Client: The target is a MarR family transcriptional regulator from Pseudomonadota: MPAFHNLSKLYARPGFLLRRAHQISAAVFEDECRSVGLTPAQFGVLSVLRASPGLDQSTLARALGFDKVTVLRVLRGLETRGLIERVPAPSSRRNLSISLSPEGLALLKQAQEPAERAYSRLMAPLDNTQQNQLVQLLQLLTAGLEDEARAPFVPPAQDTDEPRGMPGAK

The starting minibinder, 81 residues long, is: MSEEEEEIEEEFLADMRSISYTLSIMIKLKAKKLYEKIERRLERVRKKYKDYPEFQKRAKKMEKRLDEAVKKLEEEEKAEQ

Folding the sequences together gives this model.
Amino acid sequence: MPAFHNLSKLYARPGFLLRRAHQISAAVFEDECRSVGLTPAQFGVLSVLRASPGLDQSTLARALGFDKVTVLRVLRGLETRGLIERVPAPSSRRNLSISLSPEGLALLKQAQEPAERAYSRLMAPLDNTQQNQLVQLLQLLTAGLEDEARAPFVPPAQDTDEPRGMPGAK
Amino acid sequence: MSEEEEEIEEEFLADMRSISYTLSIMIKLKAKKLYEKIERRLERVRKKYKDYPEFQKRAKKMEKRLDEAVKKLEEEEKAEQ
């Protein structure tokens, strides 16, 4: 970062603001979700597994843009609490398939209302137009800079995506 | 299909999903500036998988979608002037 002679210029830098916003978002989420005991990362993992069950670990990490160390730590915490299950993947002899346990699904459902309150609290300083603008600018920024990311973000496959090839299936 | 061939296909599909996501953002936000980024990523995919004709066919289809999306955005810009 360039040297700053005036702190007001530092405090207006996007890098500073993004770090502050991230810290605040995590704190608000954890405060509202105290009853379920989920961090934002844990909530994200459970949410992805609900929408796309049976992912292997690397696909799950990419679905959230986590590096390998982060996803391992999050999964260990969830597994220790009995919120996820690991079974051998049908498509790979070496990879484990990860799914929500019944307890994980139940906890995620309990977390929906607190997570919505956390979202509302975070966005409270903004009107609806400003909220939409913020989301759009963040989407543009992150999608346009994907090549700069050290941990890739790859949404999981959906039913409407192009089907996987079946070479030699004739 | 060997385990190695399945892994390569999984990597290709992941690369394509990543590109498809960025394309969807370009379309949603009318952000024509993303075109160059998407094209560079498609070029890297074409080079990475040059020995796989079926993957080349899919990459060409994605490039066609990209070009059509840019053309549509340019037409919308002219209509809004």

Where do they meet?

Consultant: The binder's first helix lies against target residues Q136 to A143 and the loop from F153 to A157. Its second helix reaches target L140 and D147, and its third pairs with target E162. All structures and outcomes here are computed predictions, with nothing measured.

Client: Take E3D, Y21M and R41K. Binder E3 grazes target S92 and R94, Y21 rests on F153 and P155, and R41 forms a salt bridge with D147.

Consultant: This design is a poorer predicted binder, and the start remains the parent sequence. It cannot be placed reliably on the target, so there are no new contacts to explain why.

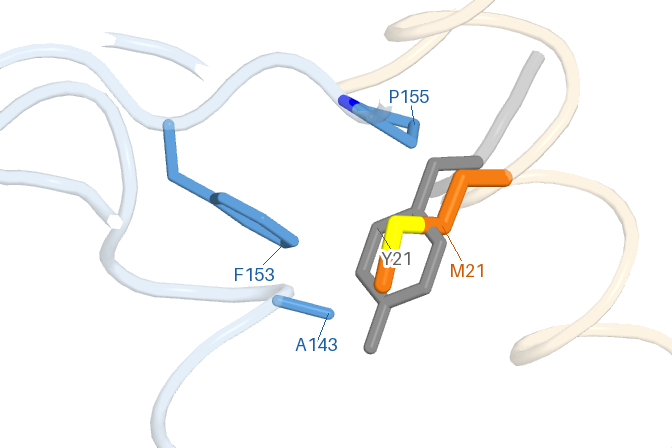
Y21M beside target A143, F153 and P155, with the old side chain gray, the new one orange and target residues blue. Only one of the repeated predictions is pictured each time, with dashes for its possible hydrogen bonds; the discussion ignores those that don't recur across predictions.

Client: What about E9Y, L13R and R58Y? All three old residues brush target R164, and R58 also skims E162, P163 and G165.

Consultant: The modelled interface improves, making this the parent sequence. The binder shifts: Y9 meets target P167 and G168, while R13 lies along M166 and G168 and hydrogen bonds to P167's backbone. Y58 covers P163 and G165 to P167, bonding to P163's backbone. Aromatic rings suit proline, and glycine leaves backbone accessible, so the three probably help together.

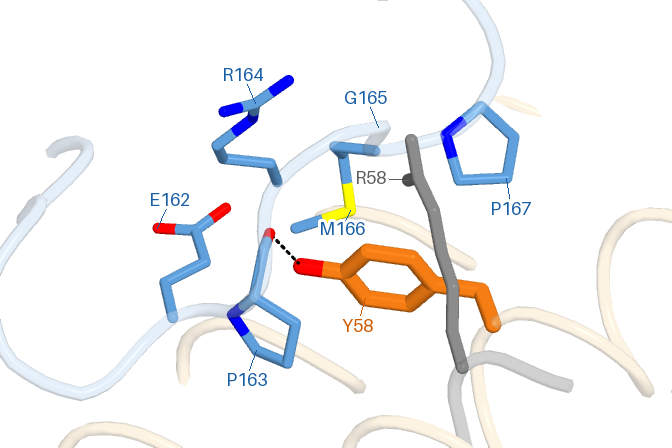
R58Y beside target residues E162 through P167.

Client: And R13Q, R17K, S24D and I27Q? Binder R13 holds target M166 to G168, R17 touches A157, and S24 and I27 graze D161.

Consultant: Predicted affinity falls. Q13 keeps target M166 and bonds to E162, K17 moves to V154, and D24 and Q27 have no stable partner. Binder F12 and M16 let go of P167 and M166, which may contribute.

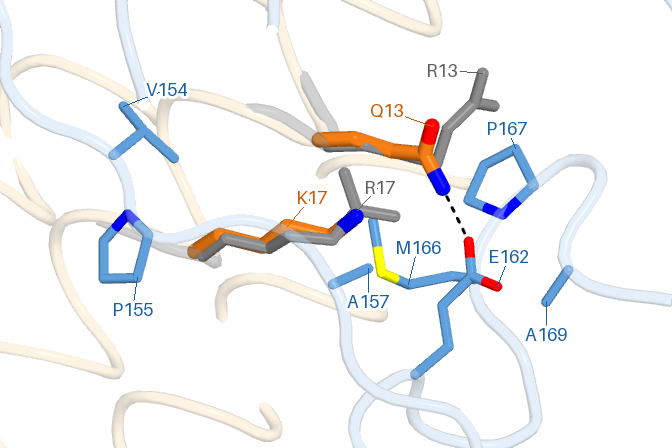
R17K and R13Q near target V154, A157, E162, M166 and P167.

Client: What does E10D do? Binder E10 has no lasting target contact.

Consultant: Predicted binding is essentially unchanged, so the parent sequence stays. D10 sits near the similarly charged target D56, while binder R17 gains a salt bridge with E162. The two might offset each other.

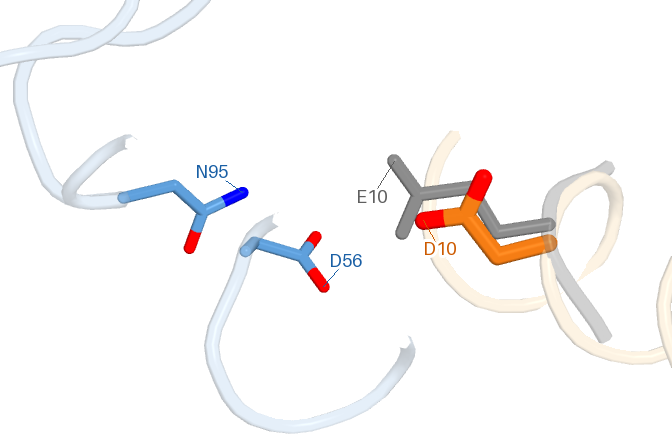
E10D near target D56 and N95.

Client: Consider R13L, K37P, E54D and R65K. Binder R13 holds target M166 to G168, K37 skims G144 and L145, E54 touches P167, and R65 bonds to D161's backbone.

Consultant: The predicted effect is neutral, and none is kept. In a shifted pose, L13 meets target E162 and P163, P37 grazes G144, D54 touches P167 and G168, and K65 disengages. Binder F12 and M16 lose their contacts again, but M1 and Y9 reach M166, suggesting this loop can be held in several ways.

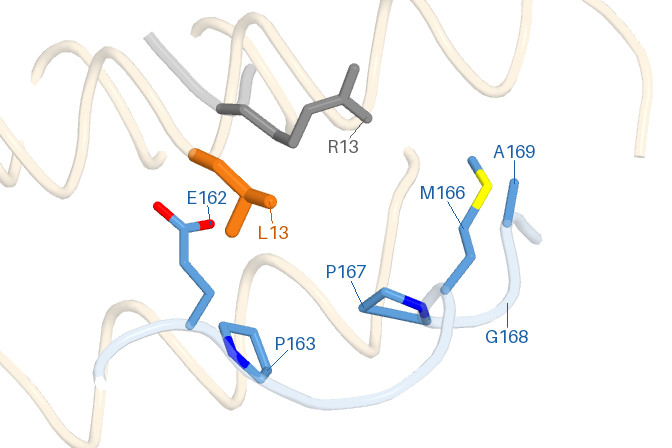
R13L near target E162, P163 and M166 through A169.

Client: How about E3D, M16F and K37L? Binder E3 now pairs with target R94, M16 touches M166, and K37 skims G144 and L145.

Consultant: The modelled interface deteriorates. D3 preserves the salt bridge and L37 meets target G144, but F16 turns to P163. Binder Y58 and K61 lose hydrogen bonds to the loop's backbone, so the rigid ring may disturb that fit.

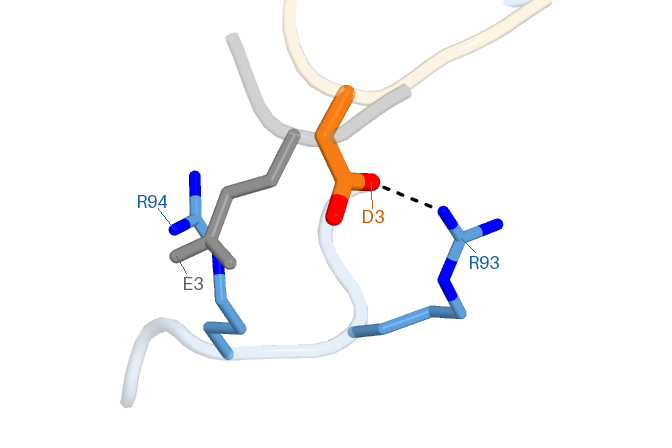
E3D beside target R93 and R94.

Client: Take E3W, L23S and K37Y. Binder E3 pairs with target R94, L23 leans on D161, and K37 brushes G144 and L145.

Consultant: These are predicted to diminish binding. W3 touches target R94 but cannot pair with its charge, the small S23 loses D161, and Y37 meets G144. Either loss could be responsible.

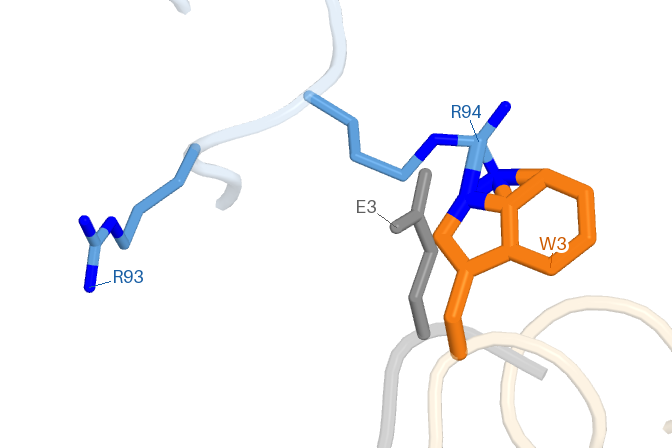
E3W beside target R93 and R94.

Client: And R13Q, K37I and R41L? Binder R13 holds target M166 to G168, K37 skims G144 and L145, and R41 touches E146.

Consultant: Predicted affinity falls sharply. Q13 retains only target M166, I37 meets G144 and D147, and L41 disengages. Binder R44 also loses its salt bridge with D147. Removing positive charges beside this acidic patch plausibly hurts, though the replacements cannot be separated.

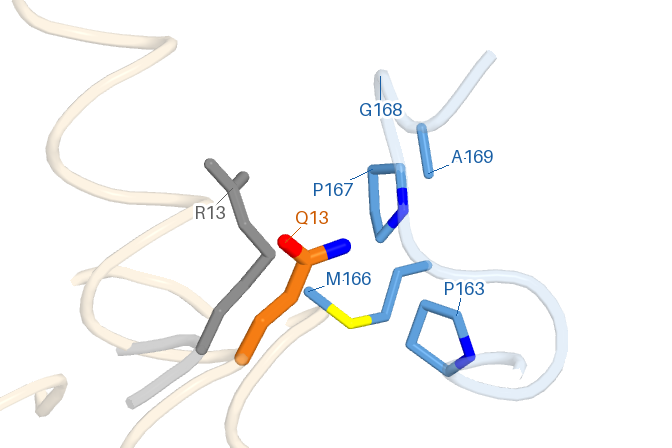
R13Q near target P163 and M166 through A169.

Client: What of E6Q, F12R, L29N and R44Q? Binder E6 grazes target S91, F12 touches P167, L29 rests on Q136 and L140, and R44 pairs with D147.

Consultant: The predicted effect is negative. The pose shifts, Q6 meets target S91, R12 pairs with E162, and Q44 loses D147. N29 keeps the same neighbors, but a polar amide probably suits target L140 less well than leucine does.

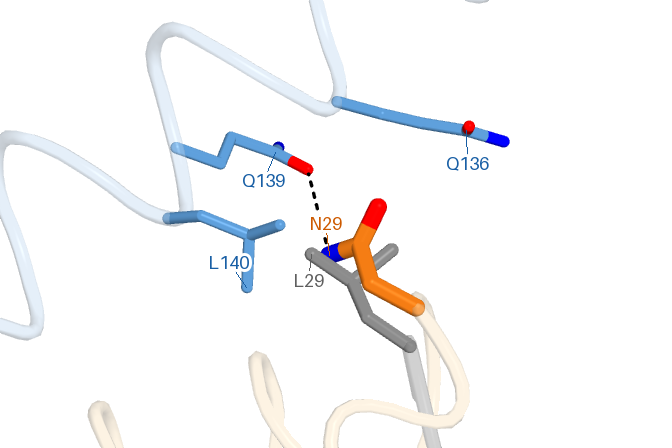
L29N beside target Q136, Q139 and L140.

Client: Consider E6K, Y9G, R13G and A31I. Binder Y9 and R13 cover target M166 to G168, while E6 grazes S91 and A31 grazes L140.

Consultant: That design is a far poorer predicted binder. K6 stays peripheral and I31 meets target L140, but the glycines scarcely reach the loop. They likely remove its supporting surface and may loosen the binder's helix.

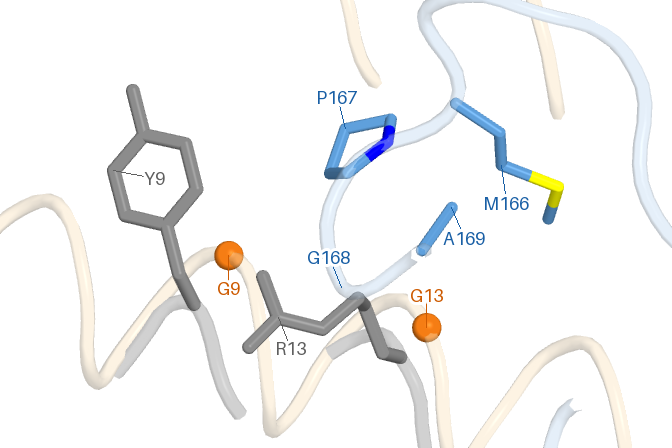
R13G and Y9G near target M166 through A169.

Client: How do E6Q, A31I and R44L fare? Binder E6 and A31 lightly touch target S91 and L140, respectively, and R44 pairs with D147.

Consultant: The modelled interface deteriorates. Q6 remains marginal, I31 meets target L140, and L44 loses D147. Both uncharged substitutes for R44 break that salt bridge in poorer designs, suggesting the charge matters, although neither comes alone.

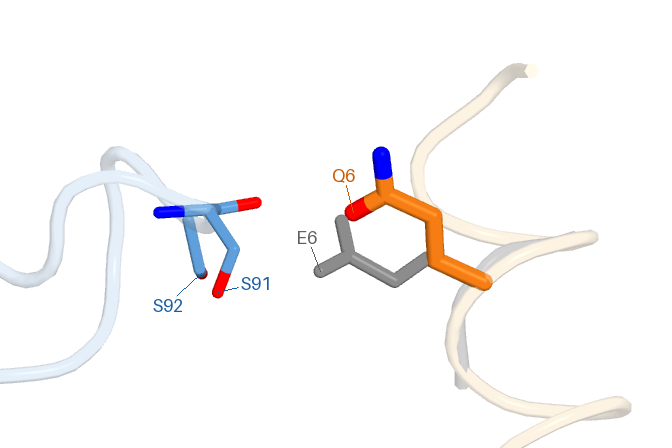
E6Q near target S91 and S92.

Client: What about A14W? Binder A14 only just reaches target R62 and V154.

Consultant: It is predicted to boost binding and joins the parent sequence. W14 fits against target S58, R62 and V154, and binder R17 gains a salt bridge with E162. This lone replacement earns the credit, probably because its broad ring fills space alanine leaves empty.

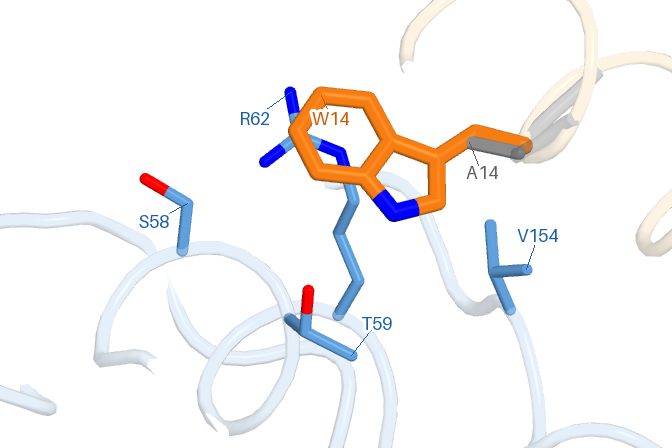
A14W beside target S58, T59, R62 and V154.

Client: And S20G, A31G, K33Q and K37P? Binder S20 bonds to the backbone of target D161 and E162, A31 grazes L140, K33 has no stable partner, and K37 touches G144.

Consultant: Predicted affinity rises, and all four enter the parent sequence. G20 bonds backbone to backbone with target D161, G31 and Q33 brush L140, and P37 touches G144. Binder I25 and L29 gain L140 and Q139, respectively. Glycine may let the loop approach more closely, but its contribution is not isolated.

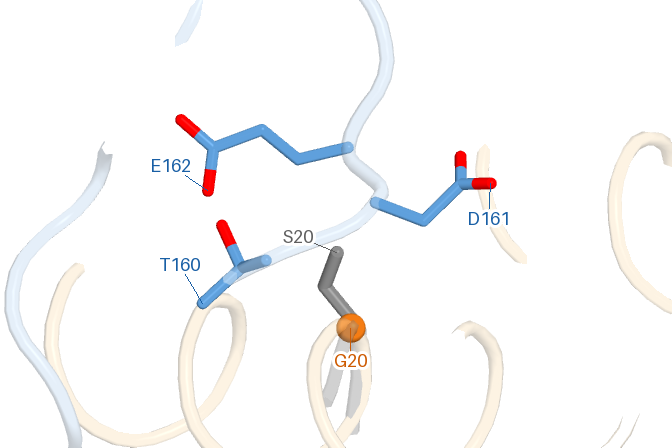
S20G beside target T160, D161 and E162.

Client: What does E7R do? Binder E7 skims target R94.

Consultant: Predicted binding holds about level, so the parent sequence stands. R7 finds no stable partner, and binder E3 loses its salt bridge with target R94, which therefore seems dispensable.

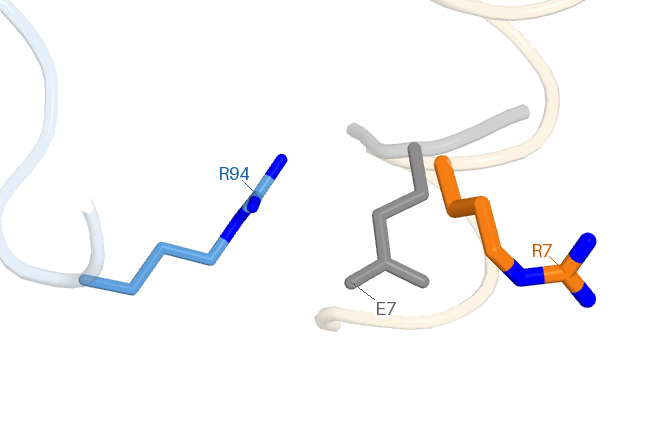
E7R near target R94.

Client: Take R17K, L29Q, E54G and Y58F. Binder R17 touches target A157 and pairs with E162, L29 rests on Q136, Q139 and L140, E54 touches P167, and Y58 spans P163 to P167 with a backbone hydrogen bond.

Consultant: The predicted effect is strongly negative. The pose shifts, although K17 keeps the salt bridge and Q29 bonds to target Q136 and Q139. G54 only grazes P167 and G168, while F58, lacking tyrosine's hydroxyl, loses the hydrogen bond and touches just E162 and P163. Binder F12 and R13 also release P167, so a looser hold there is a plausible cause.

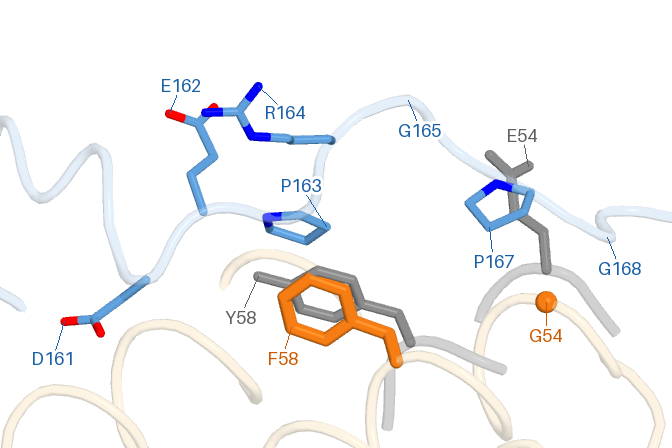
Y58F and E54G near target D161 through G165, P167 and G168.

Client: Which design is best overall?

Consultant: The one combining E9Y, L13R, R58Y, A14W, S20G, A31G, K33Q and K37P. It is a far better predicted binder than the start, with a confidently modelled interface: MSEEEEEIYEEFRWDMRSIGYTLSIMIKLKGKQLYEPIERRLERVRKKYKDYPEFQKYAKKMEKRLDEAVKKLEEEEKAEQ

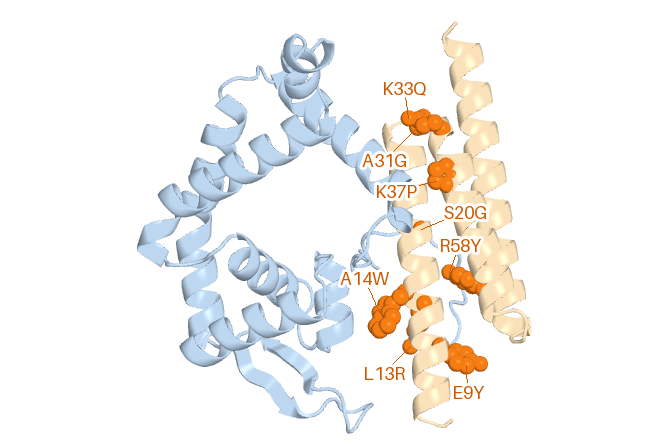
The final complex, with the target pale blue, the binder pale orange and side chains differing from the start as orange spheres.

Client: So what does this target want?

Consultant: The predictions favor cradling its P163 to G168 loop with binder aromatics Y9, F12 and Y58, supported by M16 and R13, though leucine at 13 is tolerated in one combination. Binder W14 has the clearest individual support, fitting against target S58, R62 and V154.

They also favor keeping binder Y21 against target F153 and P155, nonpolar I25 and L29 against L140, and positive R17, R41 and R44 near E162, E146 and D147. Glycine at binder position 20 suits the backbone at target D161.

The modelled results argue against stripping side chains from binder positions 9 and 13, making 29 polar, or removing the charges at 41 and 44, though all that evidence comes from combined replacements.